Minibinder design against thymidylate kinase from Candidatus Azambacteria

Target sequence: MKKRDKFIVFEGGEGSGKTTVARFILQTLENLGLKTLLTHEPGGTKLGTDIRKILLYEESIHPRTELLLFLADRAEHVERTIKPALAEGKIVICDRFDGSTFAYQGGARAVDFDLILVMNAFAKDNLVPDLYILFDVSPEVGLNREGKNVTRFEKEELDLHRRVRRAYLSMARNDDEHWAIVDAEQPLEDVKQKVLEIFKKRKII

Starting binder: MLFSFEELKPAVRRQIERLRSRARGRGNSALVPELDEMLEILDRLDPNDEDELIDLFFRLFFEAQKDQARR

Predicted complex (target, then binder):
């Protein structure tokens, strides 16, 4: 019987646990005999690894350049990694995708939605995820899990993480057909089980 | 940076007005009242209520995305 959902994206802020859950899900699907790929953005290709280094280590990057580098990474990733895996019948779990672009870069400098939408559609060659899972966590909880001292954050730094969280929640609430929300402040084992419930409901497993 | 509050409100207004003008020109009578409601919400927003402004931005973004997919 053909699988209905096969391209799944995990989104969320720092410390949400989504990477750990993604590895658990990969192992679980493989134990069930399902062909699966776990990948991520940026850096899901050889070229993407170099783009990721630029994004992480350049001390000053203009916002337009930053957006274009994320989109260039996505274009390569879709063509070289995601589409081939889907064509082979694999379930693809992608740690961050275009939801991250909209959450982190969507509001910069008097945003032109139409331009960002067109450029993203071009970068992904109109590939659309079947399901997004938002791992929702407050900035305070998430940053503490990463070992960061939240009380020493400047107001502007915390406001950025809060706005990103709000953007994700808004995206998920506007499109509940393609987005599911998981409370990632729960114990990790409960988060894992919730994701498995979602996968069963969506007939992925 | 995701949002500058001062930059975002005028950007949302411009985008509502652009989409409303396009909808009127195309005779899309169902969309115009929705956009008029969004504009009223924007005009009433507390200047310090970033969350509602972000919500309105992504509501509009979702509508624009749907309109683009119709093509």
């Amino acid at each position: 019987m053909k699988k209905r959902d096969k391209f799944i994206v995990f989104e969320g802020g720092e410390g949400s646990g989504k990477t750990t859950v993604a590895r658990f899900i990969l192992q679980t699907l493989e134990n069930l005999g399902l062909k699966t790929l776990l990948t991520h953005e940026p850096g899901g290709t050889k070229l993407g690894t170099d783009i990721r280094k630029i994004l992480l280590y350049e001390e000053s990057i203009h916002p337009r350049t930053e957006l274009l580098l994320f989109l260039a990474d996505r274009a390569e990733h879709v063509e070289r990694t995601i589409k081939p895996a889907l064509a082979e019948g694999k379930i693809v779990i992608c740690d961050r995708f275009d939801g991250s672009t909209f959450a982190y870069q969507g509001g910069a400098r008097a945003v032109d939605f139409d331009l960002i939408l067109v450029m993203n559609a071009f970068a992904k060659d109109n590939l659309v995820p079947d399901l997004y899972i938002l791992f929702d966590v407050s900035p305070e909880v998430g940053l503490n899990r990463e070992g960061k001292n939240v009380t020493r954050f400047e107001k502007e730094e915390l406001d950025l993480h809060r706005r990103v969280r709000r953007a994700y929640l808004s995206m998920a609430r506007n499109d509940d057909e393609h987005w599911a929300i998981v409370d990632a402040e729960q114990p990790l084992e409960d988060v894992k089980q919730k994701v498995l419930e979602i996968f069963k409901k969506r007939k992925i497993i | 940076m995701l949002f500058s509050f001062e930059e975002l409100k005028p950007a949302v207004r411009r985008q509502i007005e652009r989409l409303r003008s396009r909808a009127r020109g195309r005779g899309n009578s169902a969309l115009v009242p929705e956009l008029d409601e969004m504009l009223e919400i924007l005009d009433r927003l507390d200047p310090n209520d970033e969350d509602e402004l972000i919500d309105l931005f992504f509501r509009l973004f979702f509508e624009a995305q749907k309109d683009q997919a119709r093509r």

All structures and changes in binding described here were computed, not measured.

Round 1. The starting binder, the first template, received F3->P, A11->S and D43->A. Binder F3, in the N-terminal loop, had touched target G107 and R163; A11 (helix 1) and D43 (helix 2) had no steady contact. (Residues numbered above 100 are always the target's.) The prediction was far better, and this became the template. In a shifted pose, P3 met R109 and hydrogen-bonded to R163 through its backbone, S11 bonded to the A110 backbone, and L2 gained E156. Proline may have stiffened the loop, though no replacement was tested alone.

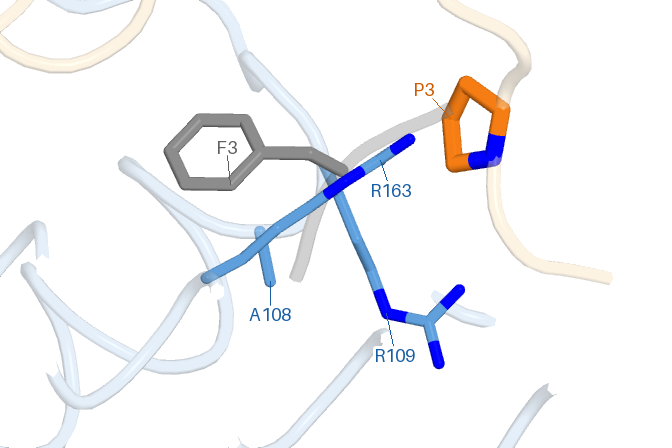
F3->P near target A108, R109 and R163, with the old binder laid onto the new pose (old side chain gray, new orange, target residues blue). Here and below, any dashes link polar atoms that lie close in one sampled model; some don't hold up in repeat predictions, and the text doesn't count them.

Round 2. Next came S4->N, R22->Q and F58->A. S4 had grazed R163, R22 (helix 1) had a salt bridge to D114, and F58 (helix 3) lay against F102, G107, A167, S170 and M171. Relative to the template, these seemed to disfavor binding in the model. The pose moved, N4 and Q22 made no steady contact, and A58 kept only S170 and M171. An underfilled hydrophobic site and the missing salt bridge were plausible causes.

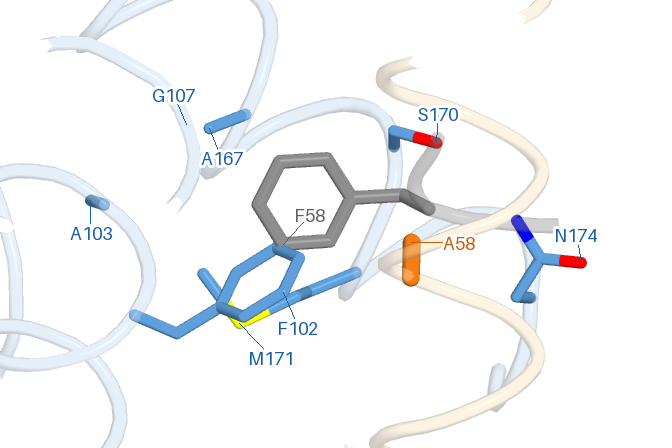
F58->A with target F102, A167, S170 and M171.

Round 3. The replacements were L8->F, L19->P, L60->Q and A64->H. In helix 1, L8 had touched R109 and A110 and L19 had touched F113, as had L60 and A64 in helix 3. The set was predicted to be strongly affinity-reducing. No reliable pose emerged. Proline may have disrupted helix 1 while polar groups spoiled the packing around F113.

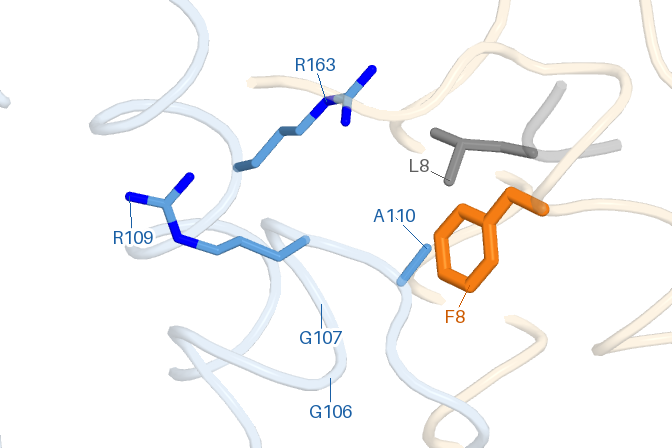
L8->F near target R109 and A110.

Round 4. Helix 3 took F57->D, F58->K, R59->Y and F61->L. F57 had covered G106, G107 and A110, F58 had filled the site by M171, R59 had brushed N174, and F61 had contacted F102, F113, I116 and L117. The predicted complex was far looser than the template's and had no dependable structure. Removing these rings, with charges replacing two, probably dismantled the hydrophobic center.

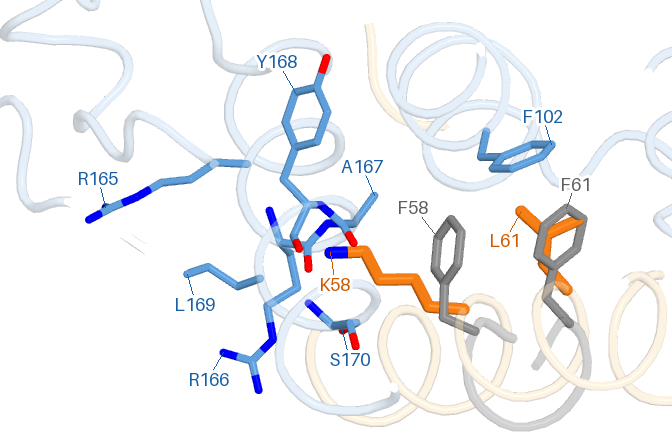
F58->K and F61->L, laid onto the earlier pose, near target F102, A167 and S170.

Round 5. This round combined V12->Y, R18->N, L60->F and A64->D. In helix 1, V12 had skimmed A110 and R18 had paired with D112 and D114; L60 and A64 flanked F113. The result was a much looser predicted binder that could not be placed with confidence. Losing arginine and adding aspartate near an acidic patch may have been responsible.

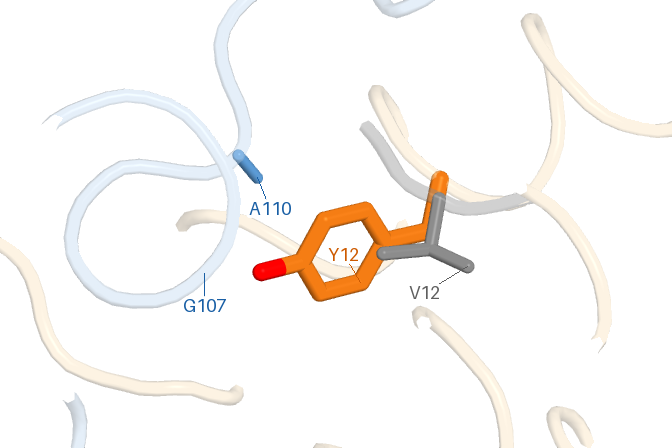
V12->Y, laid onto the earlier pose, near target G107 and A110.

Round 6. R18->K, L60->F, F61->N and Q68->K altered the partner of D112 and D114, two residues against F113, and a light helix 3 contact with L117. The computed outcome was far worse, with no credible pose. Lysine preserved the charge at 18, so suspicion fell more on the small, polar N61 facing hydrophobic residues.

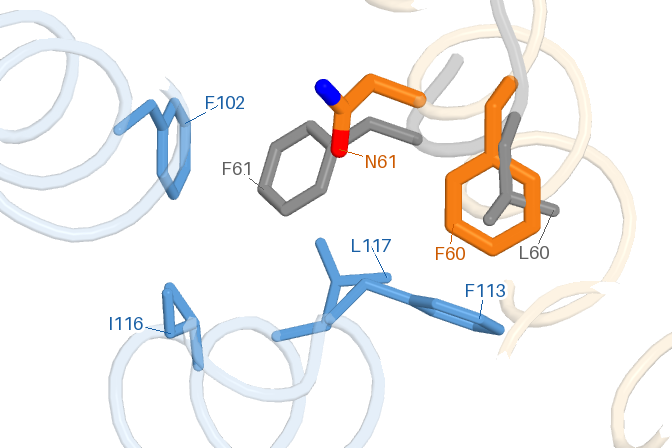
F61->N and L60->F, laid onto the earlier pose, with target F102, F113, I116 and L117.

Round 7. L8->F and R22->S changed contacts with R109, A110 and D114. They came with D51->Y and I54->A in helix 3, where D51 had a salt bridge to R166 and I54 rested on R163, R166 and A167. Against the template, the set appeared to strongly disfavor the modelled complex. Its pose was unresolved, perhaps because charge pairing and packing were removed together.

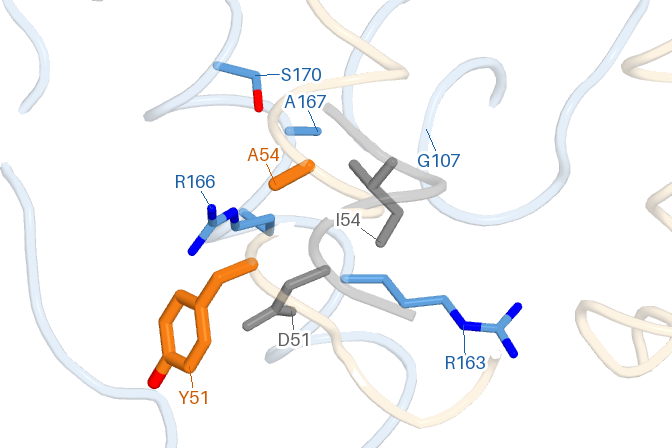
D51->Y and I54->A, laid onto the earlier pose, with target R163, R166 and A167.

Round 8. S11->R, D51->E and F61->P replaced the hydrogen-bond partner of A110, the acid at R166 and the ring between F102 and L117. They were classed as sharply affinity-reducing in the prediction. No trustworthy pose was found. Proline was the leading suspect, since it removed the ring and could have kinked helix 3.

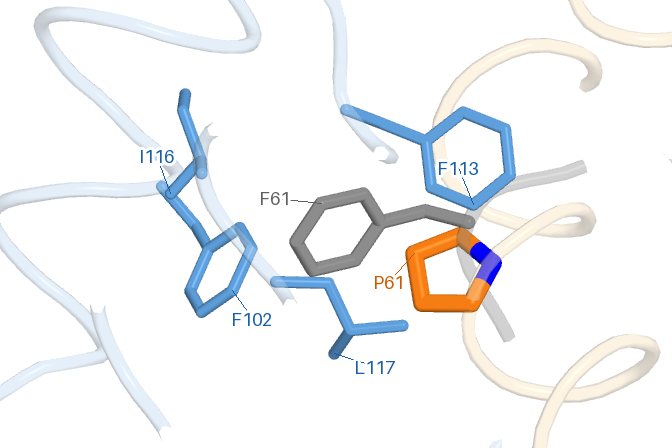
F61->P with target F102, F113, I116 and L117.

Round 9. R22->N, D51->E and F58->R changed the partners of D114, R166 and the M171 site. This complex was expected to be far looser than the template's, and its geometry remained uncertain. Burying arginine at 58 was probably costly, although the lost charge at 22 or the longer acid at 51 could have contributed.

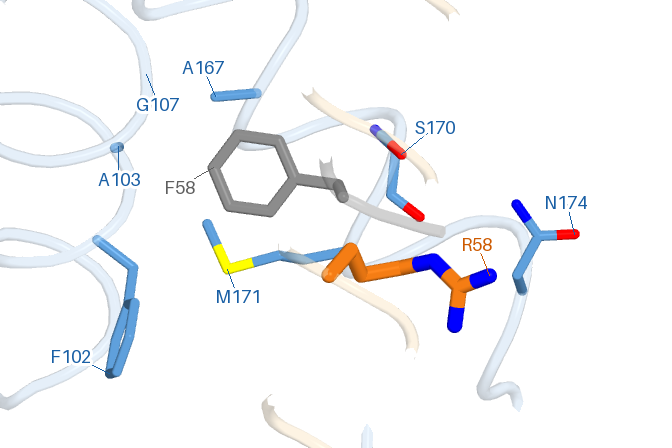
F58->R with target F102, A167, S170 and M171.

Round 10. The template received L19->N, F61->Y, A64->L and Q65->K. The first three positions had touched F113, with F61 also reaching F102, I116 and L117; Q65 lay on L117. These yielded a tighter predicted binder, which became the template. N19 met D114, Y61 kept F102, F113 and L117, L64 spanned F113 and D114, and K65 stayed on L117, while S11 lost its hydrogen bond. Keeping a ring at 61 while enlarging 64 may have improved the fit.

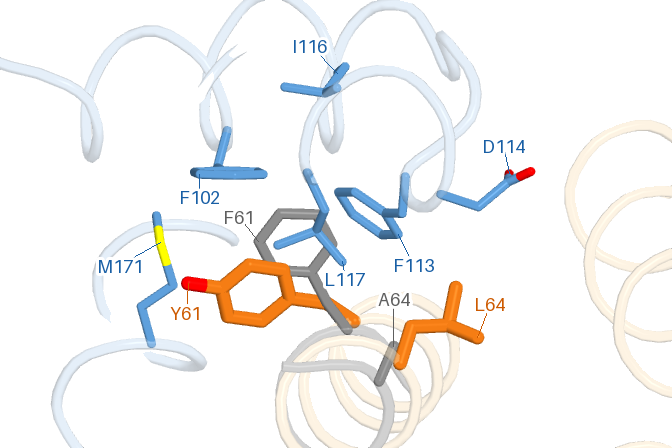
F61->Y and A64->L with target F102, F113, D114 and L117.

Round 11. L2->I, P3->R, D55->S and F62->H followed. L2 had nestled among A108, E156, D159, L160 and R163, and P3 met R109 and R163. In helix 3, D55 bonded to R166 and S170, and F62 touched M171 and N174. The modelled result was far worse. I2 moved to R109 and A110, R3 and S55 made only faint contact, and H62 kept its neighbors and bonded to the S170 backbone. The displaced loop and lost R166 salt bridge were likely causes.

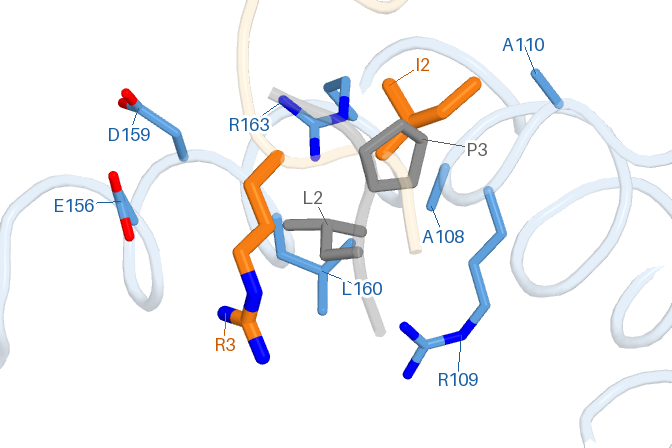
L2->I and P3->R with target R109, E156, L160 and R163.

Round 12. Helix 3 took F58->M, L60->F, Y61->F and F62->H. F58 had occupied the M171 site, L60 had only grazed F113, Y61 lay among F102, F113 and L117, and F62 met M171 and N174. Relative to the template, the set was predicted to favor binding, and it was carried forward. M58 retained F113, A167, S170 and M171, F60 settled on F113, F61 added M171, and H62 bonded to the N174 backbone. Flexible, nonpolar methionine may have let the rings pack better. The earlier failures containing F60 or H62 probably reflected their companion replacements.

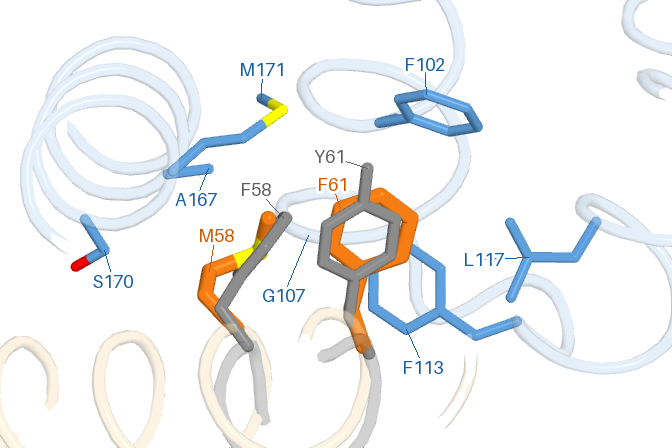
F58->M and Y61->F with target F102, F113, L117 and M171.

Round 13. The replacements were P3->I, N19->L, F57->G and R71->Q. P3 had contacted R109 and R163, N19 now hydrogen-bonded to D114, F57 covered G107, A110 and F113, and the terminal R71 was free. The prediction marked them affinity-reducing. I3 preserved the loop contacts and Q71 stayed free, but L19 disengaged and G57 hardly reached F113. Those losses, and glycine's weak helix propensity, offered an explanation.

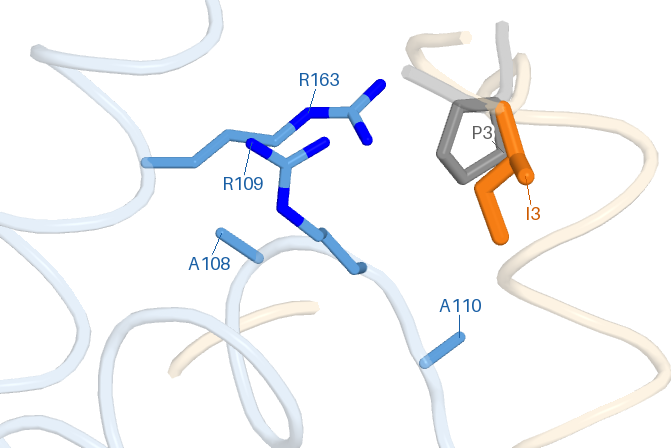
P3->I near target R109, A110 and R163.

Round 14. M1->Y, L8->I, R22->P and Q68->M were tried together. M1 had brushed R109 and E156, L8 touched A110, R22 paired with D114, and Q68 bonded to the L117 backbone. The computed complex was looser than the template's. Y1 gained a backbone bond to R109 and I8 added R163, but P22 lost D114 and M68 touched L117 without bonding. The polar losses, or proline in the helix, may have outweighed the gains.

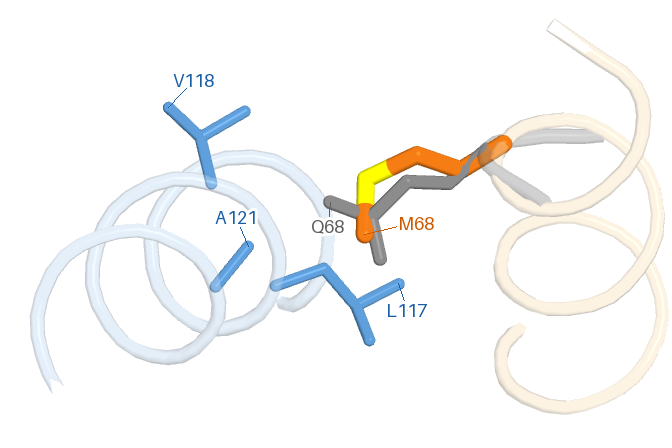
Q68->M with target L117, V118 and A121.

Round 15. M1->H, N48->E and F57->K changed the lightly engaged N-terminus, a loop residue with no steady contact, and the ring over G107, A110 and F113. They gave a binder predicted to be about equivalent, so the template stayed. H1 bonded to R109 through its backbone and E48 remained free. K57 still lay against G107 and F113 and hydrogen-bonded to the backbones of G106, G107 and R109, which may have compensated for the ring.

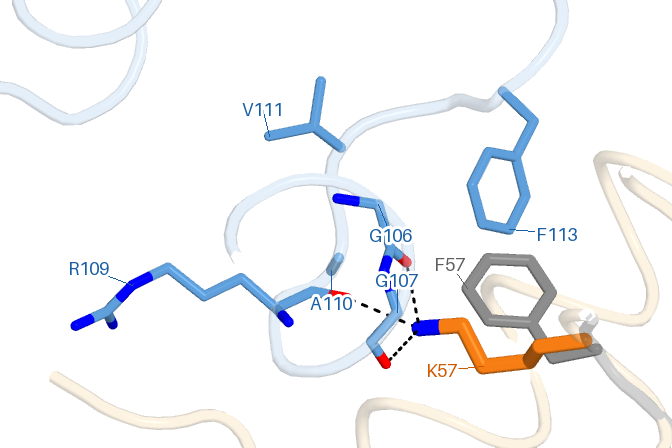
F57->K with target G106, G107, R109 and F113.

Round 16. Helix 3 received D51->N, I54->V, H62->K and Q68->F. D51 had paired with R166, I54 rested on R163, R166 and A167, and H62 and Q68 bonded to the backbones of N174 and L117. The predicted outcome was far worse, and no pose was convincing. Modest changes at 51 and 54 still removed charge and bulk, possibly compounding lost hydrogen bonds farther along.

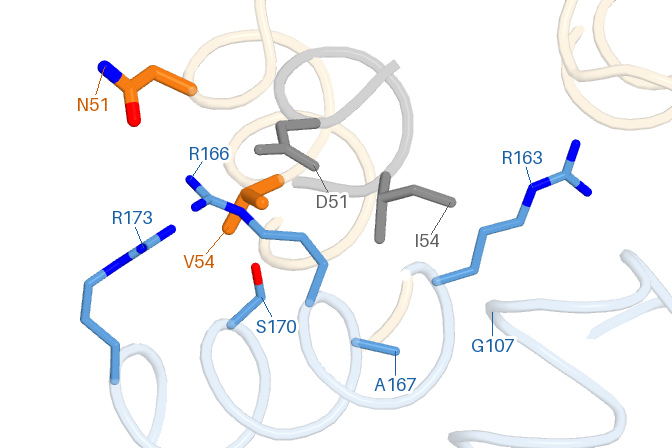
I54->V and D51->N, laid onto the earlier pose, with target R163, R166 and A167.

Round 17. N19->D, R22->D, D51->L and H62->Y replaced partners of D114 (19 and 22), R166 and N174. Compared with the template, they seemed to strongly disfavor binding in the model. D19 put a negative charge beside D114, D22 disengaged, and L51 touched R162 and R166 without a salt bridge. Y62 kept its bond and added D175, so poorer charge matching was the likelier cause.

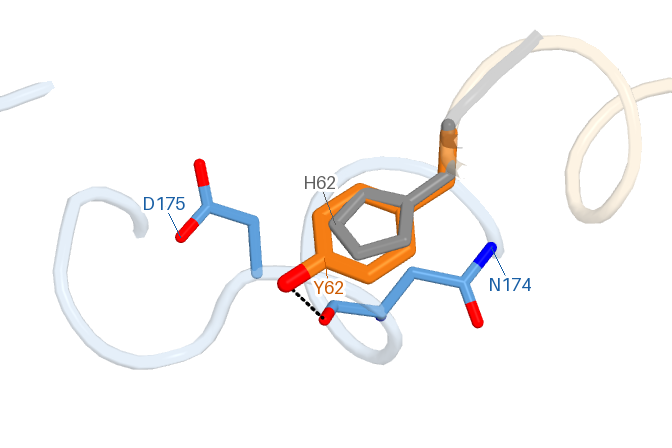
H62->Y with target N174 and D175.

Round 18. The set was L2->E, L8->F, L64->M and R71->P. L2 had sat among E156, D159, L160 and R163, L8 on A110, and L64 across F113, D114 and L117; R71 was free. It was predicted to reduce affinity. E2 left its site to pair with R109, P3 lost its contacts, and M64 only brushed L117. F8 added G106 and R109, and P71 stayed free. Glutamate probably suited the partly acidic L2 site poorly.

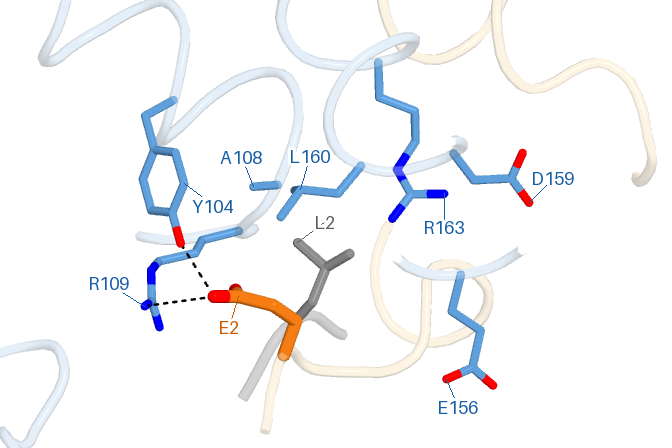
L2->E with target R109, E156, D159, L160 and R163.

The best design was the round 12 template, which accumulated the replacements of rounds 1, 10 and 12. It was predicted to bind far better than the start, with a confidently modelled interface.

Final binder: MLPSFEELKPSVRRQIERNRSRARGRGNSALVPELDEMLEILARLDPNDEDELIDLFMRFFHELKKDQARR

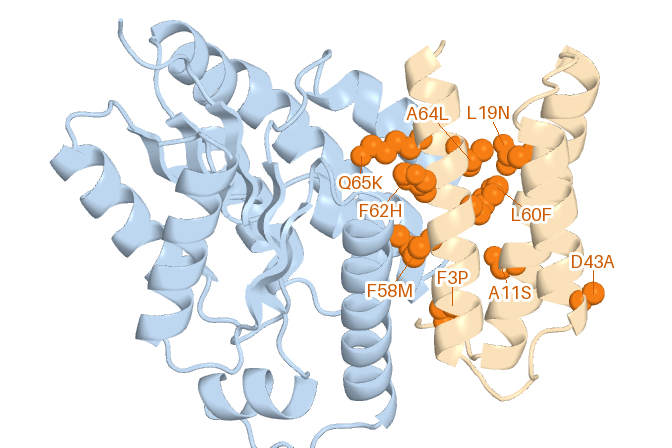
The final complex, with the target pale blue, the binder pale orange and side chains that differ from the start as orange spheres.

Because replacements always came in groups, the preferences of single positions remained inferences. The predictions favored a hydrophobic helix 3 face against target F102, F113, L117, A167 and M171: isoleucine at binder 54, methionine or phenylalanine at 58, an aromatic ring at 61 and leucine at 64, with phenylalanine accommodated at 60. Position 57 appeared to need a large side chain, either a ring or a lysine able to reach the target's backbone.

Around that center, the predictions favored complementary charge: arginines at 18 and 22 and a neutral hydrogen-bond donor at 19 facing the D112 and D114 patch, and E50, D51 and D55 facing R163 and R166. Every variant that changed R22 or D51 fared worse in the models. L2 and P3 held the N-terminal loop, while H62 and Q68 added bonds to the target's backbone. The predictions argued against charged or small residues at 58, nonaromatic residues at 61, acids near D114 and prolines within the helices.